The target is a DUF4279 domain-containing protein from Paenibacillus.

Target sequence: MKKTNVMVEFIITGDELNPNMVTEKLEMIPHHNWLKGDAIPGKSLTRKDSCWIISTGYEESLDINEQLEKMINRLSKKTNVLKEIKAMYNLDFLFAIIVNVENNEKPSMYFDSRFIEFTNDIKSEFYIDLYIY

Starting antibody Fv, numbered sequentially along each chain: VH: EVQLQESGPSLVKPSQTLSLTCSVTGDSVEDILGSWIRKFPGNKLEYMGYIADEDITVYHPSLKSRISITRDTSKNQYYLQLNSVTTEDTATYYCASTARAVWGAGTTVTVSS VL: DIVLTQSPATLSVTPGDSVSLSCRASQSIRNLLHWYQQKSHESPRLLIKYATESVSGIPSRFSGSGSGTDFTLSINSVETEDFGMYFCQQSFTNPRTFGGGTKLEIK

Folding the sequences together gives this model.
């Protein structure tokens, strides 16, 4: 029986981004990365931007802050580096919050001041993909 | 302000395992990308591999069958193990945080009968 | 593996001369090329990162140029403490690799 689960991804994109540079500068290994022009598996299209992604993976959760806090804790010591590379390479930052609701058990989706301050400090956007089963 | 210091044996016999320790001060070992690099006689440098966040490791393909890089956050250390050494593994071994431009002083290891 | 070819293998100069050291990559590595100095009995010291970026605490006489496959380390007015080995190192792809080095020695 499936239960409600949440995944948070932090996504860095840029036309001229090299993912290995991000890995070196942040000292963090991405879960996914690609270069502009790479083939998209199973499709005839190529990647339009270079991308670097870290993820919490899907976890059973009734509160998105459990995953948001994990991601912020990983990134909190990297704020100055994030600002530097964003300015130097004209990068975009994004939090993706993927929520799969099972059996009408809706999670808390509360955004606290720490998350708001963090995303504003690094000039990151965020979005929620909500899937109800 | 990160500092790195190697420790371990200076002499290892062929076929044994070389084990080295890098002690980290000034930051947590879990927040750095910890590398091992060696210099052979004749001044050739080899980037052996590194350990990153979540204990993810990247190894030089020629060493992958016999290298292991690990860490211990409670001791603030990371380690090199190199199995089945030969005289060709005689080198000066460095631990380094290349992203922070910090290297240990190096330790010379001789592999000899 | 990306091969980095450094030339010349040895460069003999008088203090005060200006010199250029070459590093050529077997394929494009964009700007992910770093320069190190290593003197006898010392650890490598990072001089230039990402082909052209200065490193705090490194004298301004050291500069880097190039991108893609051809890279140059320049030393304007060599000083006596500059003699030693110089290595380039790429971080574009794994395995990370070093060049074979250039020895800078007194003439």
């Amino acid at each position: 029986m499936k239960k409600t689960n949440v995944m948070v991804e932090f996504i860095i994109t840029g036309d001229e981004l090299n993912p290995n540079m991000v890995t070196e500068k942040l000292e963090m290994i991405p879960h996914h990365n690609w270069l502009k022009g790479d083939a998209i598996p199973g499709k005839s299209l190529t990647r339009k931007d270079s991308c670097w992604i870290i993820s919490t993976g899907y976890e059973e959760s009734l509160d998105i802050n459990e995953q948001l806090e994990k991601m912020i804790n990983r990134l909190s010591k990297k704020t100055n580096v994030l600002k530097e590379i964003k300015a130097m390479y004209n990068l975009d930052f994004l939090f993706a919050i993927i929520v799969n609701v099972e059996n009408n058990e809706k999670p808390s989706m509360y955004f606290d001041s720490r998350f708001i301050e963090f995303t504003n400090d690094i000039k990151s956007e965020f979005y929620i993909d909500l899937y109800i089963y | 302000e990160v500092q790195l210091q190697e420790s371990g044996p200076s002499l290892v016999k062929p076929s044994q395992t070389l084990s080295l320790t890098c002690s980290v001060t000034g930051d947590s070992v879990e927040d750095i990308l910890g590398s091992w690099i060696r210099k052979f006689p004749g001044n050739k440098l080899e980037y052996m591999g590194y350990i990153a966040d979540e204990d993810i490791t990247v190894y030089h393909p020629s060493l992958k069958s016999r290298i292991s890089i690990t860490r211990d956050t409670s001791k603030n250390q990371y380690y090199l193990q190199l199995n089945s050494v030969t005289t060709e593994d005689t080198a000066t071994y460095y631990c380094a945080s290349t992203a922070r431009a910090v290297w240990g002083a190096g330790t010379t290891v001789t592999v000899s009968s | 593996d990306i091969v980095l070819t450094q030339s010349p293998a040895t460069l003999s100069v008088t203090p005060g001369d200006s010199v250029s050291l070459s590093c050529r990559a077997s394929q494009s590595i964009r700007n992910l090329l770093h320069w190190y100095q290593q003197k006898s009995h010392e650890s490598p010291r990072l001089l230039i990162k990402y082909a052209t970026e200065s490193v705090s605490g490194i004298p301004s006489r050291f500069s880097g140029s190039g991108s893609g496959t051809d890279f140059t380390l320049s030393i304007n007015s060599v000083e006596t403490e500059d003699f030693g080995m110089y290595f380039c190192q790429q971080s574009f792809t794994n395995p990370r690799t070093f060049g074979g080095g250039t020895k800078l020695e007194i003439k």

All structures and binding changes described here are computed predictions, not laboratory measurements.

## Variant 1: heavy-chain D31N

Predicted binding with heavy-chain D31N holds. Asp31, in CDR-H1, lies against target Lys77 and forms a salt bridge with it. The neutral amide of Asn31 gives up both interactions but keeps a backbone hydrogen bond to target Lys78. Heavy-chain Ser97 also loses its hydrogen bond to target Glu27. The charge at position 31 appears dispensable, and the starting design remains the running best.

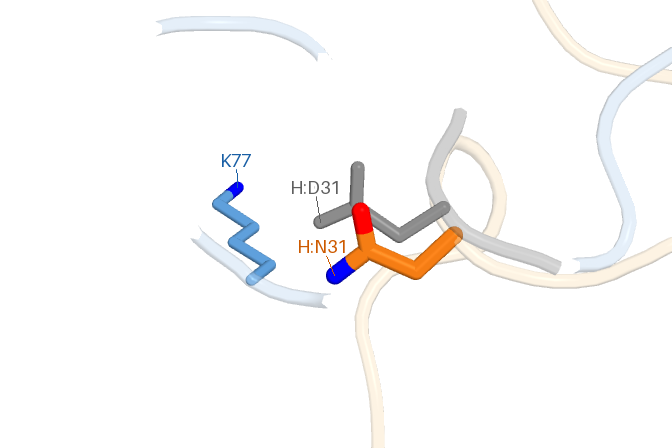
Heavy-chain D31N beside target Lys77, with the old side chain in gray, the new one in orange and target residues in blue. Only one of the repeated predictions is pictured each time, with dashes for its possible hydrogen bonds; the text counts only contacts that most of the models share.

## Variant 2: heavy-chain R100Q

Predicted binding strength for the heavy-chain R100Q variant is lower than for the running best. Arg100, in CDR-H3, rests against target Glu27 and pairs with its carboxylate, although it also sits near the positive charge of target Lys78. With glutamine, the complex cannot be modelled reliably. The salt bridge probably outweighs the nearby repulsion, so Arg100 stays.

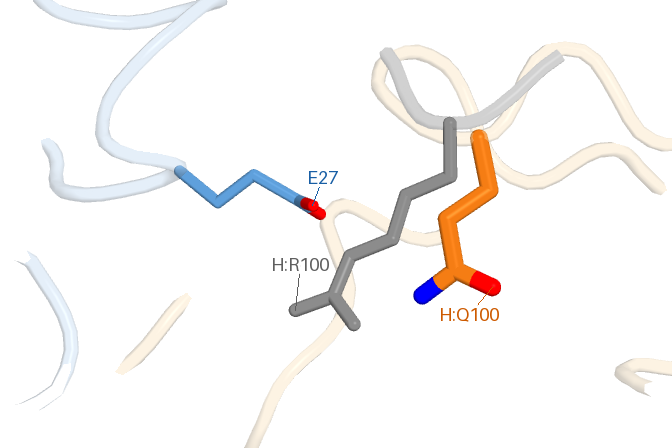
Heavy-chain R100Q with target Glu27.

## Variant 3: light-chain L32V

The light-chain L32V substitution is predicted to be neutral with respect to affinity for the target. Leu32, in CDR-L1, fits against target Asn18, Asn20 and Met21, where a loop runs into a helix. The shorter valine only grazes target Asn18 and Glu24, while light-chain His34 gains a hydrogen bond to Glu24 that may offset the lost packing. Leu32 is retained.

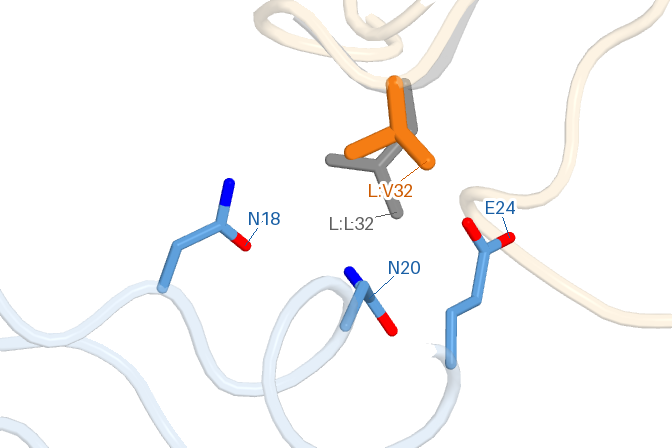
Light-chain L32V with target Asn18, Asn20 and Glu24, the old binder superimposed on the new model.

## Variant 4: light-chain L32F

Computed binding with light-chain L32F worsens sharply. The prediction no longer settles on a dependable arrangement of the two proteins. Since valine is tolerated here, the likely problem is bulk: a rigid aromatic ring may not fit where leucine meets target Asn18, Asn20 and Met21. The substitution is dropped.

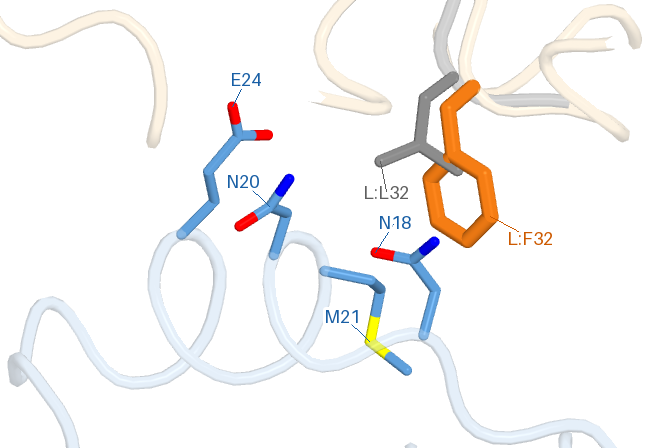
Light-chain L32F with target Asn18, Asn20, Met21 and Glu24.

## Variant 5: heavy-chain I32V and light-chain S91D

Predicted binding strength for the variant with heavy-chain I32V and light-chain S91D is far lower than for the running best. Ile32, in CDR-H1, only brushes target Glu27, whereas Ser91, in CDR-L3, sits against target Glu24 and hydrogen-bonds to it. No reliable complex emerges. Aspartate would replace a hydrogen-bond donor with a negative charge beside another carboxylate, a plausible cause, though the two substitutions cannot be separated. Neither is kept.

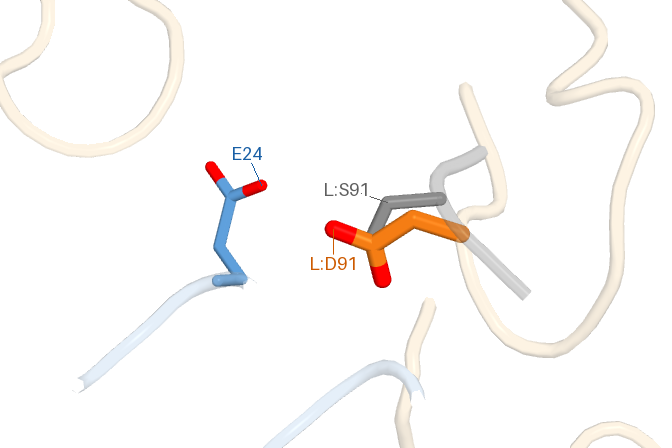
Light-chain S91D with target Glu24.

## Variant 6: heavy-chain R100Y and light-chain R30T

Together, heavy-chain R100Y and light-chain R30T greatly reduce predicted affinity for the target. The new contacts are too uncertain to interpret. Tyrosine, like glutamine, cannot reproduce the salt bridge from Arg100 to target Glu27. Arg30, in CDR-L1, lies only loosely against target Glu16, Leu17, Asn18 and Leu35, but its replacement may also contribute. Both arginines remain.

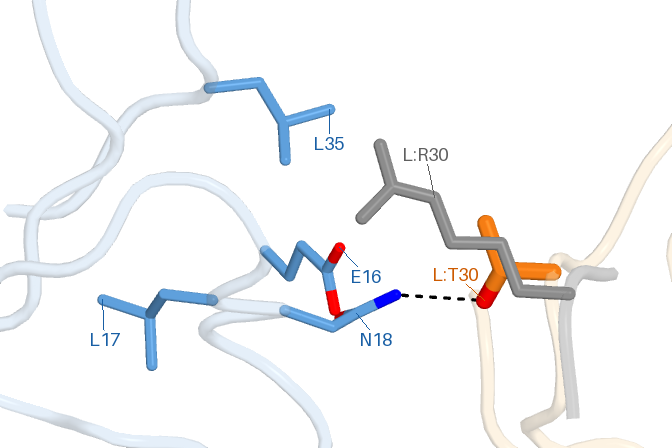
Light-chain R30T with target Glu16, Leu17, Asn18 and Leu35.

## Variant 7: heavy-chain E54D and light-chain R96Y

Predicted binding with heavy-chain E54D and light-chain R96Y improves. In CDR-H2, the shorter Asp54 keeps the salt bridge that Glu54 made to target Arg74, with less packing. In CDR-L3, Tyr96 replaces the salt bridge and packing between Arg96 and target Glu24 with a hydrogen bond.

Contacts also shift elsewhere. Heavy-chain Ile56 and Val58 now reach target His31 and Ile29, respectively, and light-chain Ser91 gains a backbone hydrogen bond to target Asn20. Heavy-chain Arg100 no longer lies close to target Lys78, while heavy-chain Asp31 loses its packing against target Lys77 and Ser97 its hydrogen bond to target Glu27. The Fv may be seating itself more favorably, although neither substitution can be credited alone. Both enter the running best.

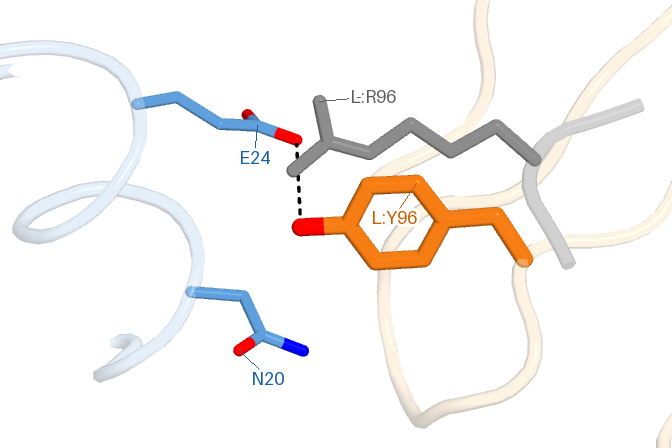
Light-chain R96Y with target Asn20 and Glu24.

## Variant 8: light-chain Y50I and Y96Q

Predicted binding strength for the light-chain Y50I and Y96Q variant is much lower than for the running best. Tyr50, in CDR-L2, lies across Met21 and Lys25 of a target helix, and both it and Tyr96 hydrogen-bond to target Glu24. The variant yields no trustworthy model of the complex. Isoleucine has no donor group and glutamine has a shorter reach than tyrosine, so either could leave Glu24 less well satisfied. Both tyrosines stay.

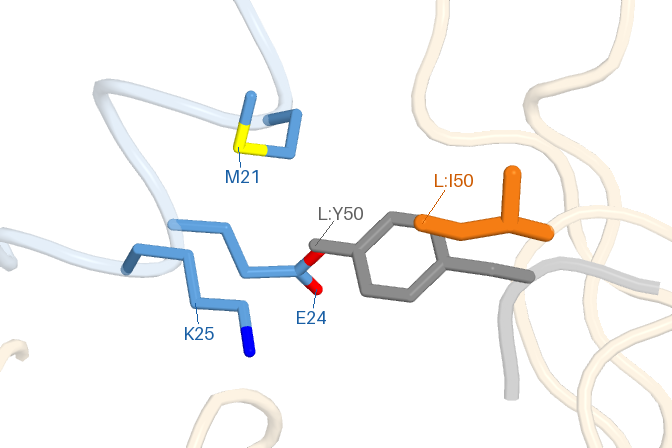
Light-chain Y50I with target Met21, Glu24 and Lys25.

## Variant 9: heavy-chain D31V and D53V

The heavy-chain D31V and D53V substitutions reduce predicted affinity for the target. Asp31 and Asp53, the latter in CDR-H2, form salt bridges with target Lys77 and Arg74, respectively. Val31 makes only glancing contact with target Glu27 and Lys78, and Val53 leans on target Met28. Heavy-chain Ile56 and Val58 lose their contacts with target His31 and Ile29, and heavy-chain Arg100 again lies near target Lys78.

Because D31N was tolerated, losing the charge at position 53 is the likelier cause, although valine at position 31 may carry its own cost. The pair is discarded.

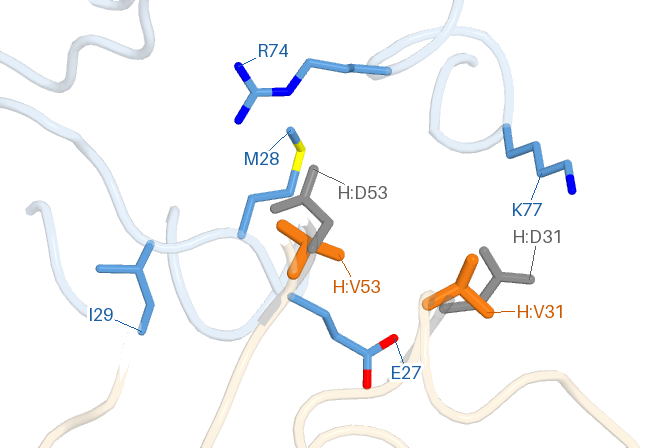
Heavy-chain D31V and D53V with target Glu27, Met28, Ile29, Arg74 and Lys77.

## Variant 10: heavy-chain D31N

Modelled binding with heavy-chain D31N, now in the background of variant 7, holds. The salt bridge to target Lys77 gives way to faint contacts with target Glu27, Lys77 and Lys78, while heavy-chain Asp54 settles against target Arg74. This supports the inference that the salt bridge at position 31 adds little. The running best keeps Asp31.

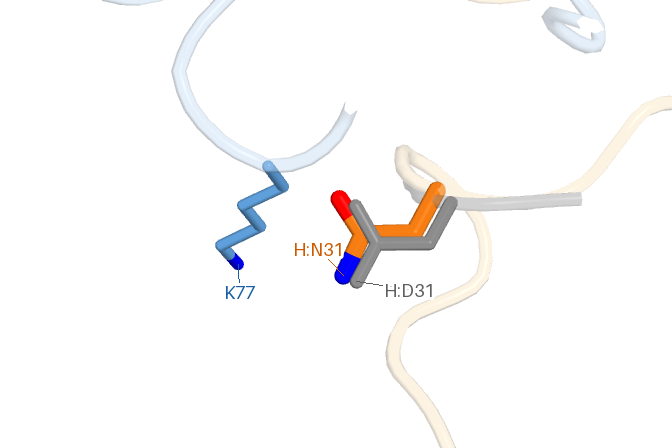
Heavy-chain D31N with target Lys77.

## Variant 11: heavy-chain L33Y and light-chain S91N

Predicted binding strength for the variant with heavy-chain L33Y and light-chain S91N falls far below that of the running best. Leu33, in CDR-H1, rests against target Glu27 and makes a backbone hydrogen bond to it. Ser91 hydrogen-bonds to target Glu24 and, through a backbone interaction, to Asn20. The variant cannot be placed on the target with confidence. Both replacements are larger and could crowd these close contacts, and neither is adopted.

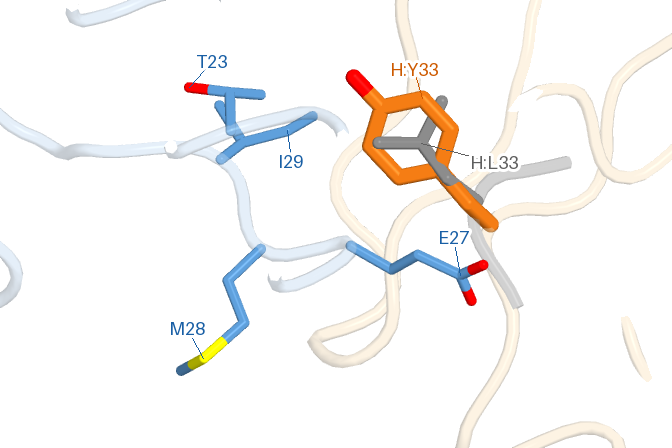
Heavy-chain L33Y with target Thr23, Glu27, Met28 and Ile29.

## Variant 12: heavy-chain G34L

The heavy-chain G34L substitution greatly enhances predicted affinity for the target. Neither glycine nor leucine at this CDR-H1 position makes a persistent contact with the target, and the one gain elsewhere is packing between heavy-chain Asp54 and target Arg74. Contacts therefore do not explain the size of the effect. Leucine may fill space within the antibody or restrict the backbone, steadying the loop that presents heavy-chain Leu33. Leu34 joins the running best.

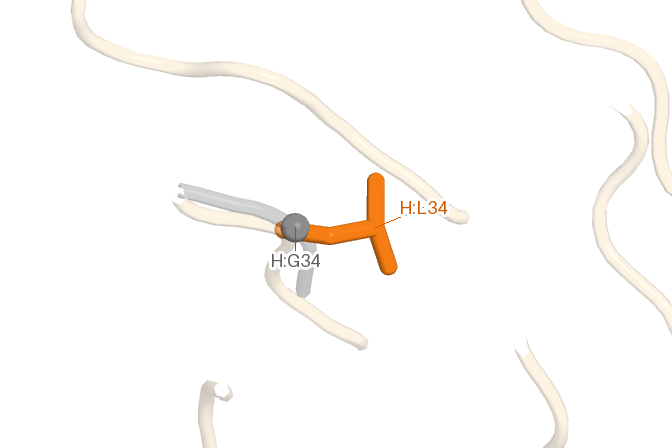
Heavy-chain G34L, with no target residue close enough to be drawn.

## Variant 13: heavy-chain L33I and D54F

Predicted binding with heavy-chain L33I and D54F worsens substantially. Ile33 preserves both the packing and the backbone hydrogen bond that leucine made with target Glu27. Phe54 still lies against target Arg74 but cannot form a salt bridge. Heavy-chain Ile56 and Val58 lose contact with target His31 and Ile29, and light-chain Tyr96 with target Asn20. The missing negative charge is a reasonable suspect, though branching at position 33 could also disturb the fit. Both substitutions are rejected.

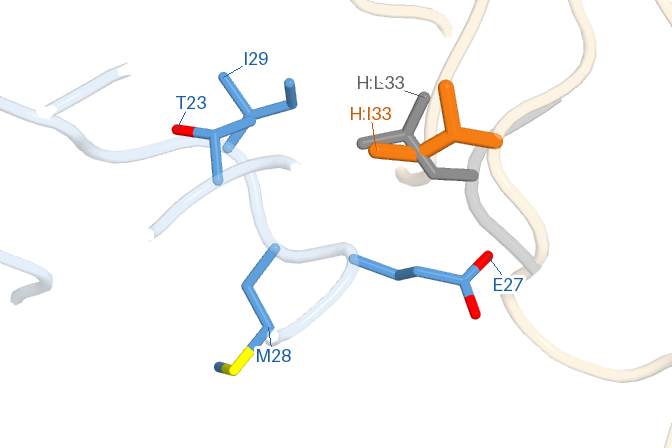
Heavy-chain L33I with target Thr23, Glu27, Met28 and Ile29.

## Variant 14: light-chain F92Y

Predicted binding strength for the light-chain F92Y variant is lower than for the running best. Phe92, in CDR-L3, makes backbone hydrogen bonds to target Asn18 and Asn20, and its ring meets target Asn18 and Leu35. Tyrosine preserves all of this except the contact with Leu35. Its polar hydroxyl probably suits that hydrophobic neighbor poorly, and Phe92 is retained.

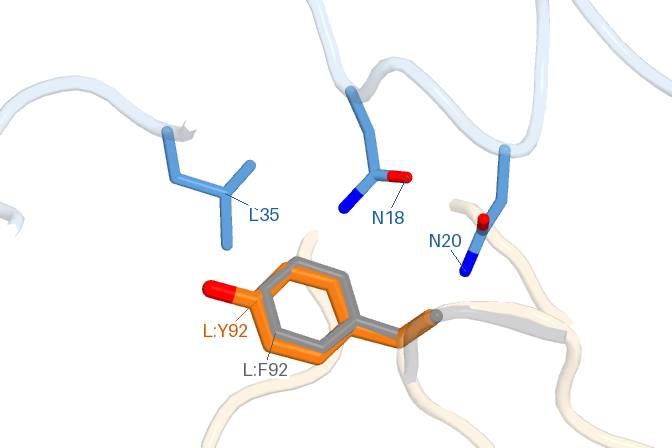
Light-chain F92Y with target Asn18, Asn20 and Leu35.

## Variant 15: heavy-chain I56R

The heavy-chain I56R substitution enhances computed affinity for the target. Ile56, in CDR-H2, offers only nonpolar contact to target Ile29 and His31. Arginine keeps that packing and adds hydrogen bonds to His31 and to the backbone of target Ile29 and Pro30. Its long aliphatic stem and donor-rich guanidinium group seem well matched to a segment that exposes both hydrophobic surface and carbonyl oxygens. Arg56 is carried forward.

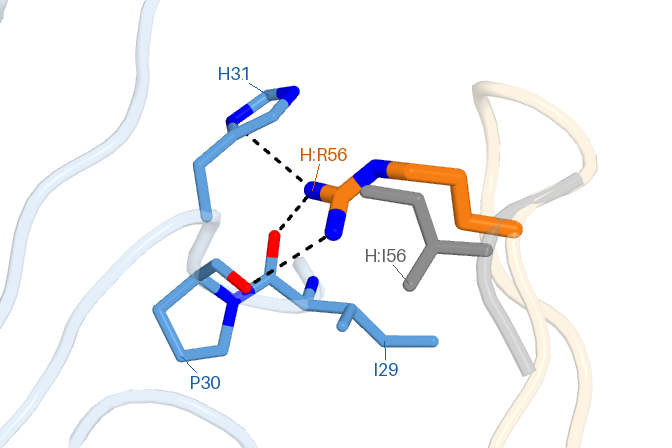
Heavy-chain I56R with target Ile29, Pro30 and His31.

## Variant 16: heavy-chain R56Y and S97E

Predicted binding with heavy-chain R56Y and S97E worsens severely. No well-defined complex is obtained. A single tyrosine hydroxyl is unlikely to reproduce the hydrogen bonds from Arg56 to target Ile29, Pro30 and His31. Ser97, in CDR-H3, just reaches target Glu27, so glutamate there would bring like charges together. Either effect could be responsible, and the running best is unchanged.

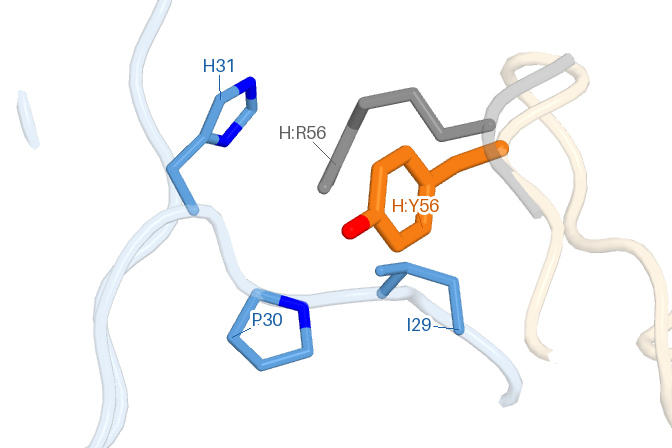
Heavy-chain R56Y with target Ile29, Pro30 and His31.

## Variant 17: heavy-chain A99V

Predicted binding strength for the heavy-chain A99V variant is about level with the running best. Ala99, in CDR-H3, contacts target Glu27. Valine reaches target Glu24 as well, and heavy-chain Ala52 gains contact with target Met28. The extra bulk fits, but nonpolar surface beside glutamates apparently offers little. Ala99 stays.

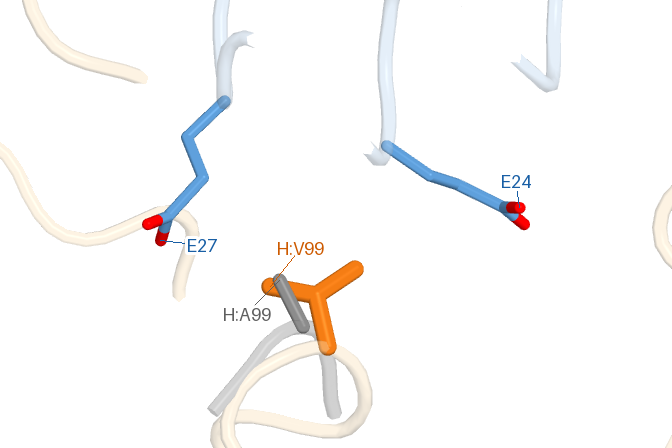
Heavy-chain A99V with target Glu24 and Glu27.

## What the predictions favor

The best design overall is variant 15, which carries heavy-chain G34L, E54D and I56R and light-chain R96Y. Its interface is modelled with confidence, and its predicted binding is far stronger than that of the starting design.

Final sequence: VH: EVQLQESGPSLVKPSQTLSLTCSVTGDSVEDILLSWIRKFPGNKLEYMGYIADDDRTVYHPSLKSRISITRDTSKNQYYLQLNSVTTEDTATYYCASTARAVWGAGTTVTVSS VL: DIVLTQSPATLSVTPGDSVSLSCRASQSIRNLLHWYQQKSHESPRLLIKYATESVSGIPSRFSGSGSGTDFTLSINSVETEDFGMYFCQQSFTNPYTFGGGTKLEIK

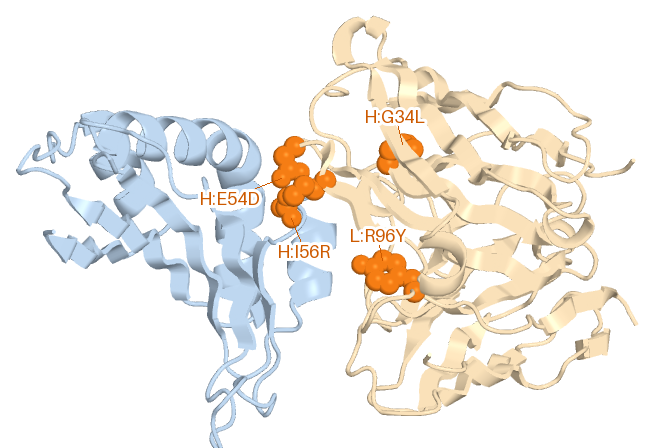
The whole final complex, with the target in pale blue, the binder in pale orange and the side chains that differ from the start as orange spheres.

Around target Glu24, the predictions favor hydrogen-bond donors at light-chain Tyr50 and Ser91, alongside light-chain Tyr96, which rests against target Asn20 in the final model. Target Glu27 is best served by the positive charge of heavy-chain Arg100 and the close fit of heavy-chain Leu33. Target Arg74 favors acidic partners at heavy-chain positions 53 and 54, whereas the charge at heavy-chain position 31 appears optional.

Target Ile29 is covered by heavy-chain Tyr50, Ala52 and Val58, and the stretch from Ile29 to His31 rewards a long hydrogen-bond donor such as heavy-chain Arg56. On the light chain, position 32 suits a modest aliphatic side chain, and position 92 favors phenylalanine against target Leu35. Leucine at heavy-chain position 34 is strongly preferred to glycine, despite making no steady contact with the target.

The predictions disfavor phenylalanine at light-chain position 32, tyrosine at light-chain position 92 and loss of the charge at heavy-chain position 100. Less certainly, because the evidence comes from paired substitutions, they also argue against acidic residues facing target Glu24 or Glu27, added bulk at heavy-chain position 33 or light-chain position 91, and hydrophobic replacements for the aspartates that face target Arg74.